# Fitting a nanobody to a bacterial four-helix bundle

How does a binder grip a surface that mixes oily side chains, charged groups and exposed backbone? Nonpolar patches need a close fit, while polar groups taken out of water need new partners. Our target, a bacterial four-helix bundle protein, poses both problems.

Target sequence: MIVADLSERLYNFALKIVQLVRVLPKELSAFEIGRQLLRSGTSIAANYEEAKAGFSREDFTYKMSICFKEAKETNFWLRILRDSKIIGESSLKDLIAESDEIQKILAQSVKTLKNKN

Starting nanobody: EVQLLESGGGLVQPGGSLRLSCAASGFSFGDFESSWVRQAPGKGPEWVSGISDDGSSTYYADSVKGRFTISRDNSKNTLYLQMNSLRAEDTAVYYCAKTLITPNGLVIILYRGQGTLVTVSS

Folding the sequences together gives this model.
């Protein structure tokens, strides 16, 4: 069994998203994508804190599904930044890799919660 | 607020036994899987044992199989760990944890208590 505690990991990811958005070029496309990315990327950690405090399994499952949705959206915006070449790929490589790992963990968590028998 | 309060730790000789307890409050204890996780000085956390929400399934790390027994009493919101045939390598702080246990062997710690120290020494 592998033990994971996501709170600090998601918080640090949110901080990295904030720093990325701060260094985006000052142009319309970067601004609009950055605004979406900032919201989705910081929301993963925020929603996770609400989720793990959930009283019932149903409440927890719903809130974890929101975390997963935000993680999918964050990965999408990061890939848009990479493929549009708004910022250099070297600036995004580690962050995209971490967003992939976060997405996988949250997907597995939601799948397990929904398949409880 | 979620609270998990461990008790029952102490000093014991090799071959001895201890029973750990964990009082849970602030959430629907019977809705969630629970685990015991331990951390030896200078090491990372190690999952020891887990139990399903209703107690019907129990899981053990290979290092404790046959020696440790996890149980729960949902009417008292309490988790237990009976530790028998204790060894020096069992020395650690033991944490009660609200966890999500996945079939692929991932244990996500949602909350853990402050821990109770178990020292196994001759």
């Amino acid at each position: 069994m592998i033990v994971a505690d996501l709170s600090e990991r998601l918080y640090n990811f949110a901080l990295k998203i904030v720093q990325l958005v701060r260094v985006l070029p000052k142009e319309l496309s970067a601004f609009e994508i950055g605004r979406q990315l900032l919201r989705s990327g910081t929301s993963i950690a925020a929603n996770y804190e609400e989720a793990k405090a959930g009283f019932s399994r149903e409440d927890f499952t719903y809130k974890m599904s929101i975390c997963f949705k935000e993680a999918k959206e964050t990965n999408f915006w990061l890939r848009i930044l990479r493929d549009s070449k708004i910022i250099g790929e070297s600036s995004l490589k580690d962050l995209i890799a971490e967003s992939d790992e976060i997405q996988k963990i949250l997907a597995q968590s939601v799948k397990t919660l929904k398949n409880k028998n | 607020e979620v609270q998990l309060l461990e008790s029952g730790g102490g000093l014991v000789q090799p071959g001895g036994s201890l029973r750990l307890s964990c009082a849970a409050s602030g959430f629907s204890f019977g809705d969630f899987e629970s685990s015991w996780v331990r951390q030896a000085p200078g090491k990372g956390p190690e999952w020891v044992s887990g139990i399903s929400d209703d107690g019907s399934s129990t899981y053990y790390a290979d290092s404790v199989k046959g020696r440790f027994t996890i149980s729960r009493d949902n009417s008292k919101n309490t988790l237990y760990l009976q530790m028998n045939s204790l060894r020096a390598e069992d020395t650690a702080v033991y944490y009660c944890a609200k966890t999500l246990i996945t079939p692929n062997g991932l244990v996500i710690i949602l909350y853990r208590g402050q821990g109770t120290l178990v020292t196994v020494s001759s």

Every structure and binding outcome here is computed, so treat each as a presumably sensible estimate rather than a measurement. Residues are numbered sequentially along each chain, not by an antibody scheme.

Initially, the binder's CDR1 loop lies against target Phe55 to Phe60, while its CDR3 pairs with the target's N-terminal strand and reaches the helices. Each design alters the template, meaning the best binder so far.

## 1. Glycine in place of Ser56

Binder Ser56, in CDR2, has no stable contact with the target. Is glycine bad news for binding?

Prediction: No, it is neutral news, and the template stands. Glycine makes no lasting contact either, so this side chain seems dispensable.

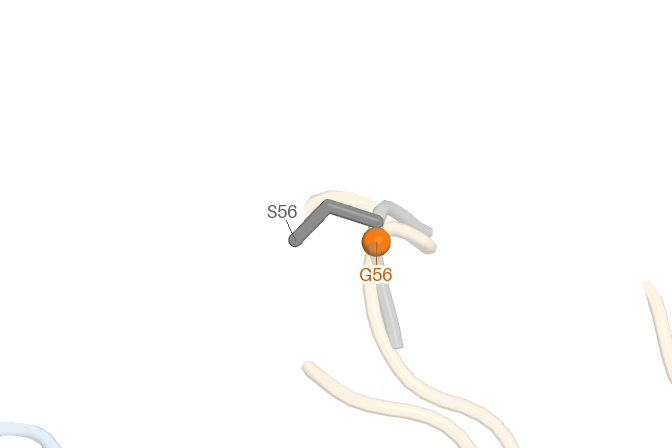
Glycine (orange) in place of Ser56 (gray), with no target residue (blue in other close-ups) near enough to draw. Only one of the repeated predictions is pictured each time, with dashes for its possible hydrogen bonds; only those that persist from model to model count as bonds in the text.

## 2. Threonine in place of Ser34

Binder Ser34, in CDR1, also lacks a steady target partner. Does the threonine design retain, exceed or fall short of the template's binding?

Prediction: It exceeds it and becomes the template. Threonine finds no partner, and the backbone of binder Asp31 loses a hydrogen bond to target Arg57. The contacts do not explain the gain.

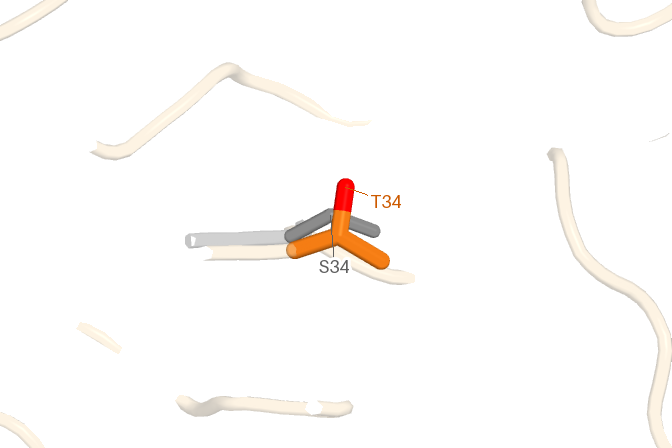
Threonine in place of Ser34, with no target residue near enough to draw.

## 3. Isoleucine in place of Leu100

Binder Leu100, in CDR3, rests against target Ser109 and Leu113. What would you expect isoleucine to do to binding, if anything?

Prediction: Probably weaken it, so leucine stays. Isoleucine meets target Phe60 and Thr112 instead, and binder Ile101 leaves target Met1. Branching nearer the backbone may fit this helix face less well.

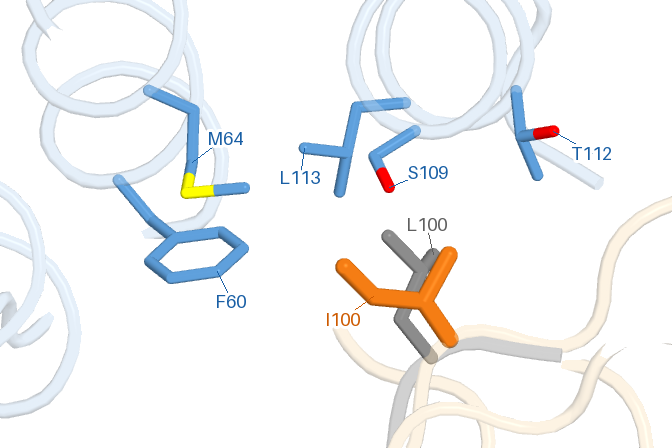
Isoleucine in place of Leu100, with target Phe60, Ser109, Thr112 and Leu113.

## 4. Valine in place of Phe32

Binder Phe32, in CDR1, sits among target Phe55, Ser56 and Phe60. Compared with the template, does valine improve binding?

Prediction: No, binding declines sharply, and phenylalanine stays. The complex cannot be modelled reliably, leaving the new contacts unknown. Valine is presumably too small to fill the space beside the target's aromatic rings.

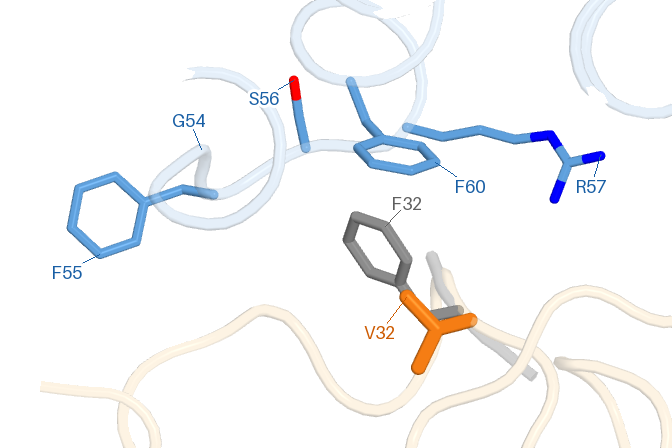
Valine in place of Phe32, with target Phe55, Ser56, Arg57 and Phe60.

## 5. Proline in place of Ser28

Binder Ser28, in CDR1, touches target Phe55, and their backbones share a hydrogen bond. Does proline spell trouble for binding?

Prediction: Yes, binding suffers badly, so serine stays. Proline still touches Phe55, but the bond disappears, as does the one from binder Asp31 to the backbone of target Arg57. The likely cause is that proline has no amide hydrogen to donate and constrains the loop.

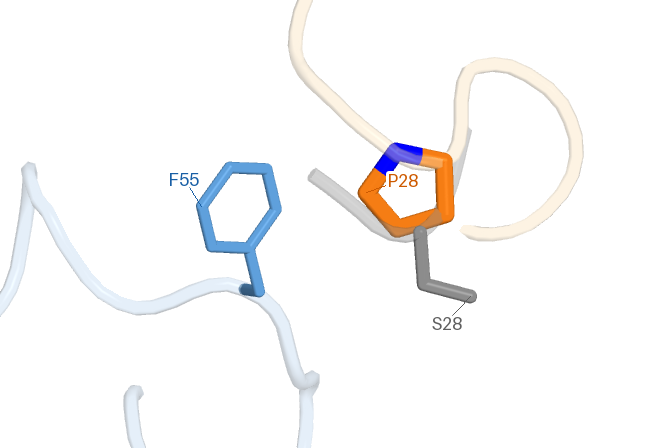
Proline in place of Ser28, beside target Phe55.

## 6. Phenylalanine in place of Thr102

Binder Thr102, in CDR3, leans on Gln108 of a target helix. Does the phenylalanine design match, beat or trail the template's binding?

Prediction: It trails far behind and is dropped. The ring lies on target Ser109 and Thr112, while binder Leu100 loses Ser109 and binder Leu106 loses target Ile105. A large, rigid ring may displace its neighbors.

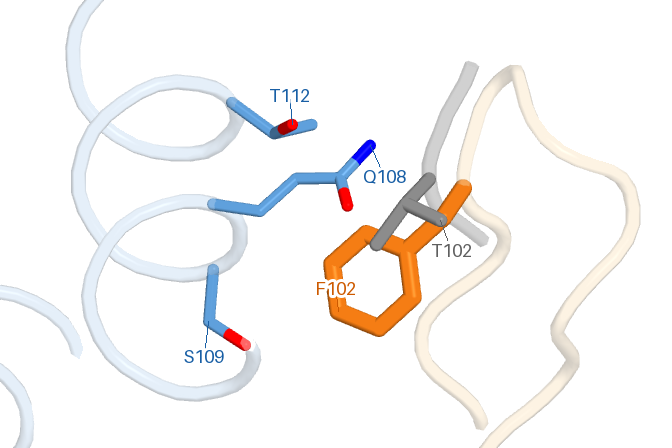
Phenylalanine in place of Thr102, with target Gln108, Ser109 and Thr112.

## 7. Alanine in place of Glu33

Binder Glu33, in CDR1, forms a salt bridge with target Lys116. What should alanine do to binding strength?

Prediction: Probably nothing, and the template stands. The bridge goes, but another appears between binder Asp53 and target Arg57. That may compensate, or the original pair may be worth little in water.

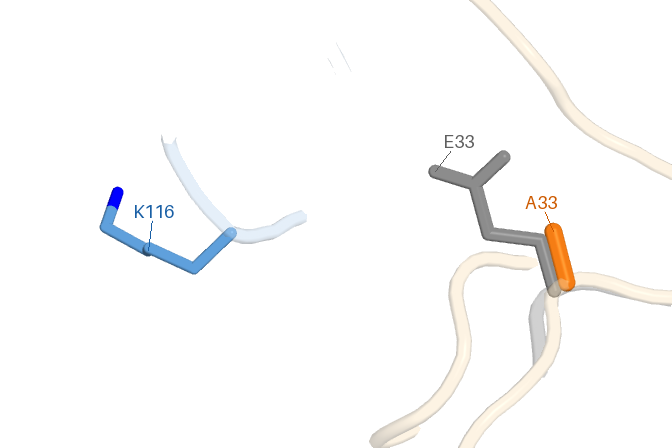
Alanine in place of Glu33, beside target Lys116.

## 8. Glycine in place of Asp53

In the template, binder Asp53 of CDR2 also pairs its charge with target Lys116. Does the glycine version bind better?

Prediction: Yes, binding improves, and glycine joins Thr34 in the template. The backbones of binder Gly53 and Gly30 now hydrogen-bond to target Asn117, and binder Asp31 regains its backbone bond to target Arg57. Removing the side chain may let these loops settle, outweighing the lost salt bridge.

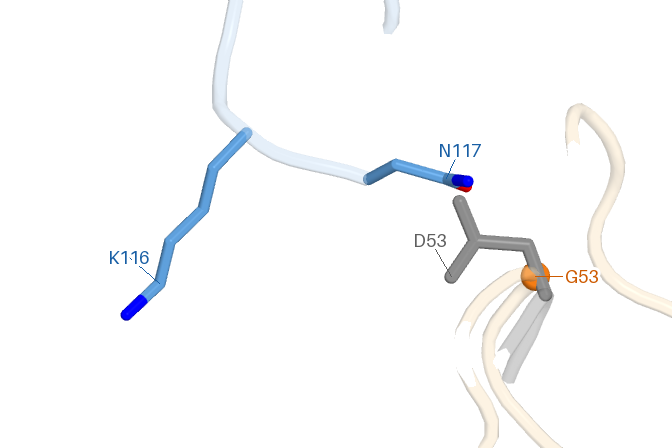
Glycine in place of Asp53, with target Lys116 and Asn117.

## 9. Asparagine in place of Gly105

Binder Gly105, in CDR3, hydrogen-bonds with target Ile2, backbone to backbone. Is asparagine bad news here?

Prediction: No, binding holds level, and the template keeps glycine. Asparagine preserves the bond and reaches target Met1, though binder Val107 loses target Val3. The backbone seems to do the work at this position.

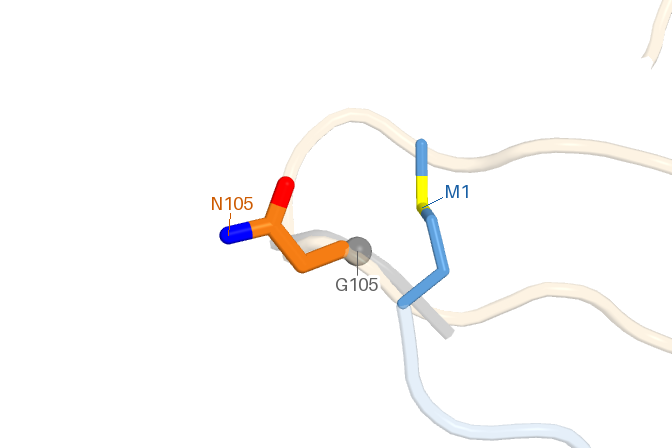
Asparagine in place of Gly105, beside target Met1.

## 10. Serine in place of Gly30

The backbone of binder Gly30, in CDR1, hydrogen-bonds to target Asn117. With serine, is the template's binding retained, exceeded or reduced?

Prediction: It is retained, and the template is unchanged. The bond survives, probably because it needs no side chain. Binder Asp31 also bonds to Asn117 now, without evident benefit.

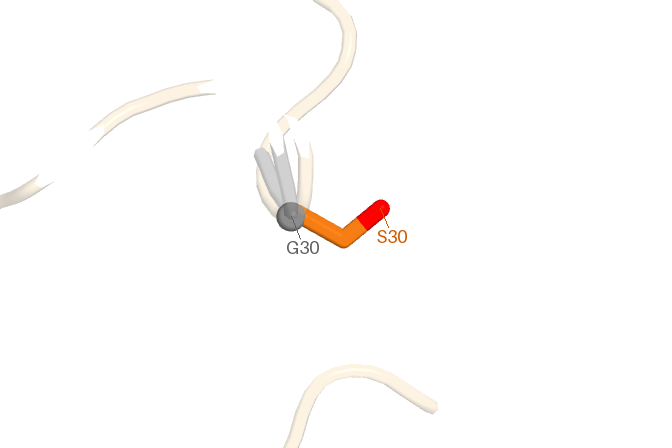
Serine in place of Gly30, with no target residue near enough to draw.

## 11. Leucine in place of Phe27

Binder Phe27, in CDR1, only grazes target Phe55. What effect on binding, if any, would you expect from leucine?

Prediction: Probably a severe weakening, so phenylalanine stays. Leucine makes no stable contact, binder Ser28 loses its hold on Phe55, backbone bond included, and binder Gly30 releases target Asn117. The ring may brace CDR1 so that its neighbors can reach the target.

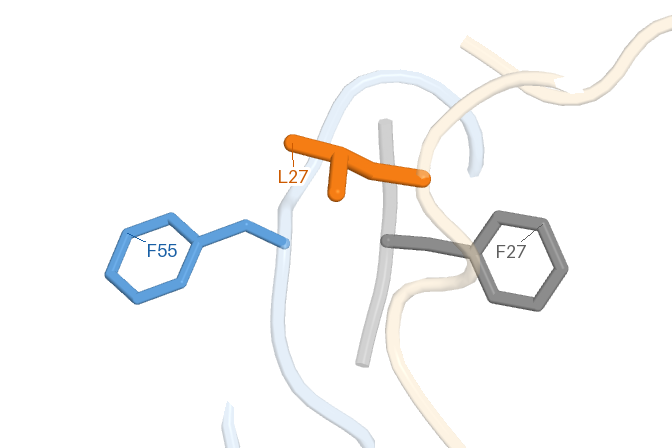
Leucine in place of Phe27, beside target Phe55.

## 12. Glutamine in place of Asp31

Binder Asp31, in CDR1, lies against target Arg57, with hydrogen bonds involving each residue's backbone. Does glutamine improve on the template's binding?

Prediction: No, binding is on a par, and aspartate stays. Glutamine makes the same kinds of contact with Arg57, suggesting that a negative charge is unnecessary, even beside arginine.

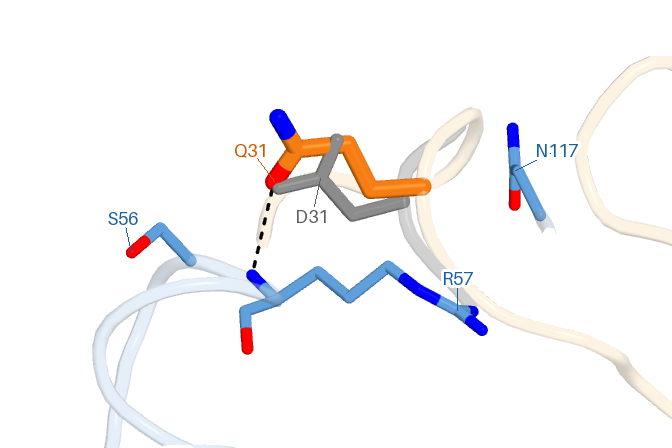
Glutamine in place of Asp31, with target Ser56, Arg57 and Asn117.

## 13. Tyrosine in place of Val107

Binder Val107, in CDR3, nestles against target Met1 and Val3 and pairs its backbone with target Ile2 and Ala4. Does tyrosine hurt binding?

Prediction: Yes, binding suffers greatly, and valine stays. Tyrosine keeps only the Met1 contact, and the backbone hydrogen bonds vanish. Its bulk probably pries the strands apart.

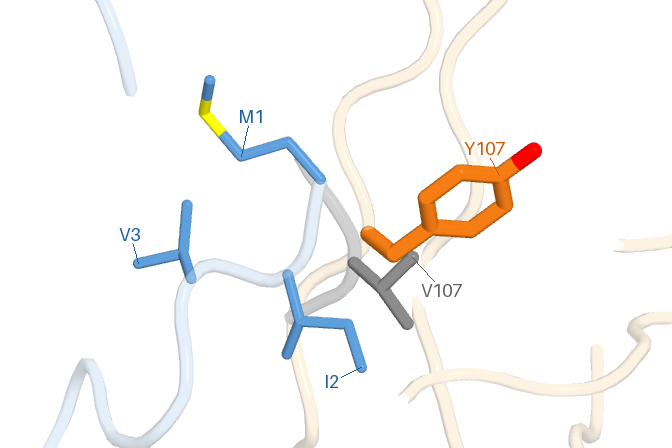
Tyrosine in place of Val107, with target Met1, Ile2 and Val3.

## 14. Leucine in place of Ser28

Recall that binder Ser28 touches target Phe55 and bonds to its backbone. Does the leucine design retain, exceed or fall short of the template's binding?

Prediction: It retains it, and the template stands. Leucine keeps the Phe55 interactions and also reaches target Ser56. Set beside proline, this suggests that the backbone bond matters more than side-chain size.

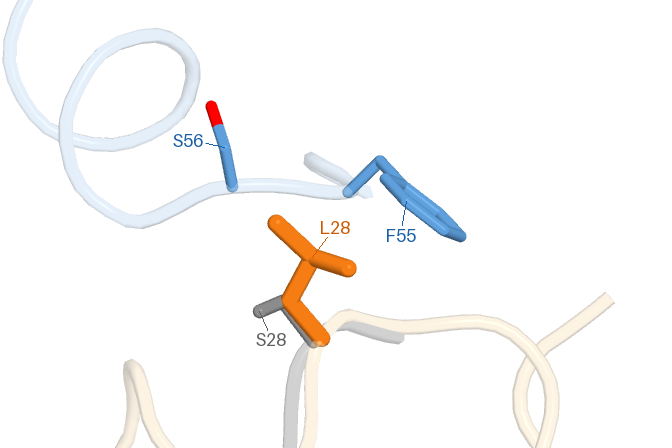
Leucine in place of Ser28, with target Phe55 and Ser56.

## 15. Tryptophan in place of Val107

Binder Val107 holds target Met1 through Ala4 using both side chain and backbone. What might tryptophan do to binding?

Prediction: Probably weaken it drastically, so valine stays. Tryptophan merely brushes target Met1, Ile2 and Val3. Its backbone pairing is gone, along with the bond from binder Gly105 to Ile2. As with tyrosine, a large ring seems incompatible with closely paired strands.

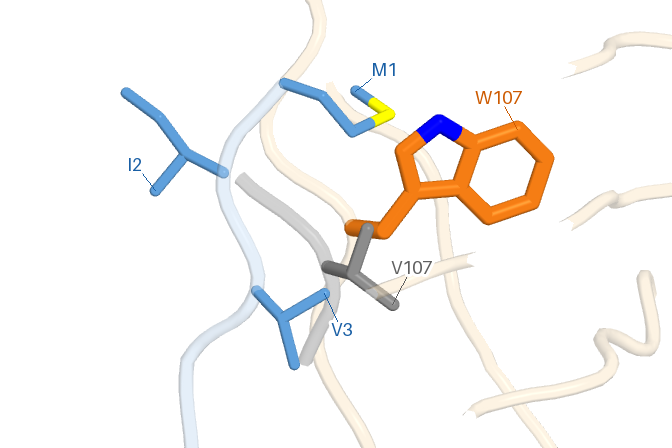
Tryptophan in place of Val107, with target Met1, Ile2 and Val3.

## 16. Leucine in place of Thr102

Binder Thr102 still rests on target Gln108. Does the leucine version bind better than the template?

Prediction: Yes, binding improves, and this becomes the template. Leucine keeps Gln108 and adds target Ser109 and Thr112. Unlike phenylalanine, it leaves binder Leu100 on Ser109 and binder Leu106 on target Ile105, so it plausibly covers more helix without crowding.

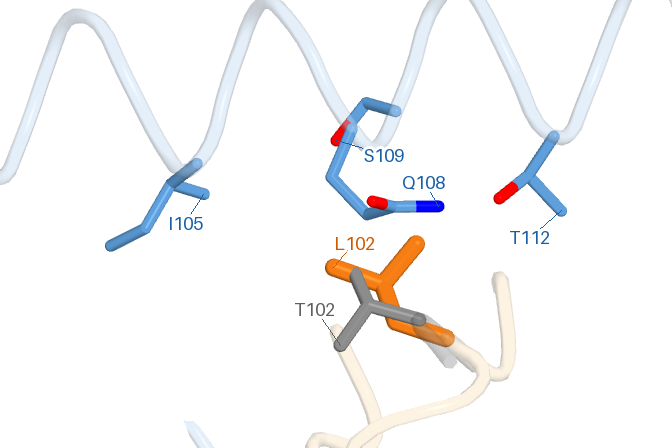
Leucine in place of Thr102, with target Ile105, Gln108, Ser109 and Thr112.

## 17. Lysine in place of Leu102

Binder Leu102 now spans target Gln108, Ser109 and Thr112. Is lysine bad news for binding?

Prediction: Yes, binding suffers, and leucine stays. Lysine touches Gln108 and hydrogen-bonds to Ser109 and the backbone of target Ile105, while binder Leu106 loses Ile105. The new bonds may not repay the lost packing and the cost of partly burying a charge.

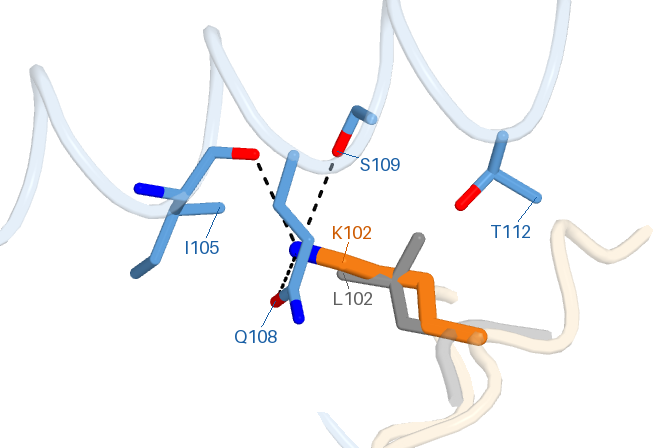
Lysine in place of Leu102, with target Ile105, Gln108, Ser109 and Thr112.

## 18. Serine in place of Leu102

Start again from binder Leu102 on target Gln108, Ser109 and Thr112. Does serine match, exceed or fall short of the template's binding?

Prediction: It falls short, and leucine stays. Serine only skims Gln108 and Thr112, and is probably too short to cover this patch.

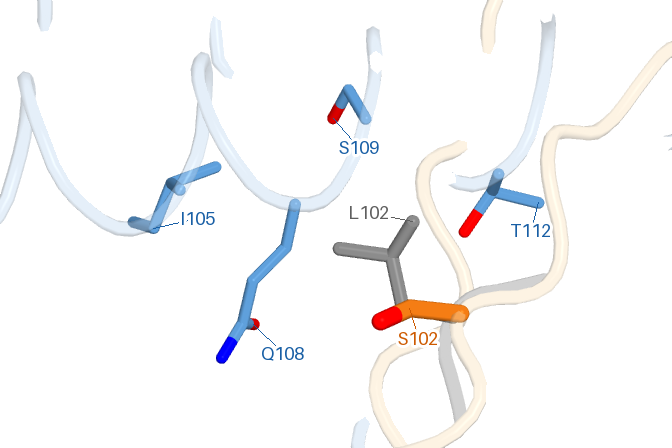
Serine in place of Leu102, with target Ile105, Gln108, Ser109 and Thr112.

## What does this target want?

The best design carries threonine in place of Ser34, glycine in place of Asp53 and leucine in place of Thr102. It is predicted to bind far better than the starting nanobody, with a confidently modelled interface.

Final sequence: EVQLLESGGGLVQPGGSLRLSCAASGFSFGDFETSWVRQAPGKGPEWVSGISGDGSSTYYADSVKGRFTISRDNSKNTLYLQMNSLRAEDTAVYYCAKTLILPNGLVIILYRGQGTLVTVSS

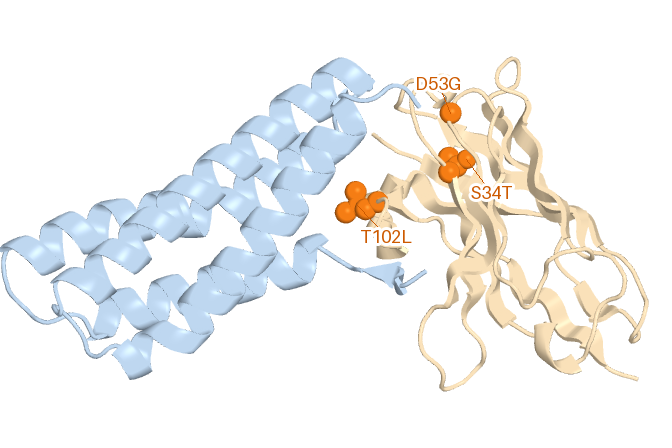
The final complex, with the target pale blue, the binder pale orange and side chains that differ from the start as orange spheres.

The predictions favor a CDR3 that pairs with the target's N-terminal strand through the backbones of binder Gly105, Val107 and Ile109, with compact valine at 107. Against the target helix bearing Gln108 to Leu113, they favor leucine at binder positions 100 and 102. In CDR1, they favor aromatic Phe32 beside target Phe55 and Phe60, Phe27 as a likely brace, and a backbone free to hydrogen-bond at 28.

Glycine is preferred to aspartate at binder position 53, and threonine to serine at 34, the latter for unclear reasons. Binder positions 30, 31, 33, 56 and 105 tolerate the replacements tried.

The predictions argue most strongly against proline at binder position 28, loss of the rings at 27 or 32, and aromatic bulk at 102 or 107. They also disfavor isoleucine at 100 and trading Leu102 for a charged or small polar side chain.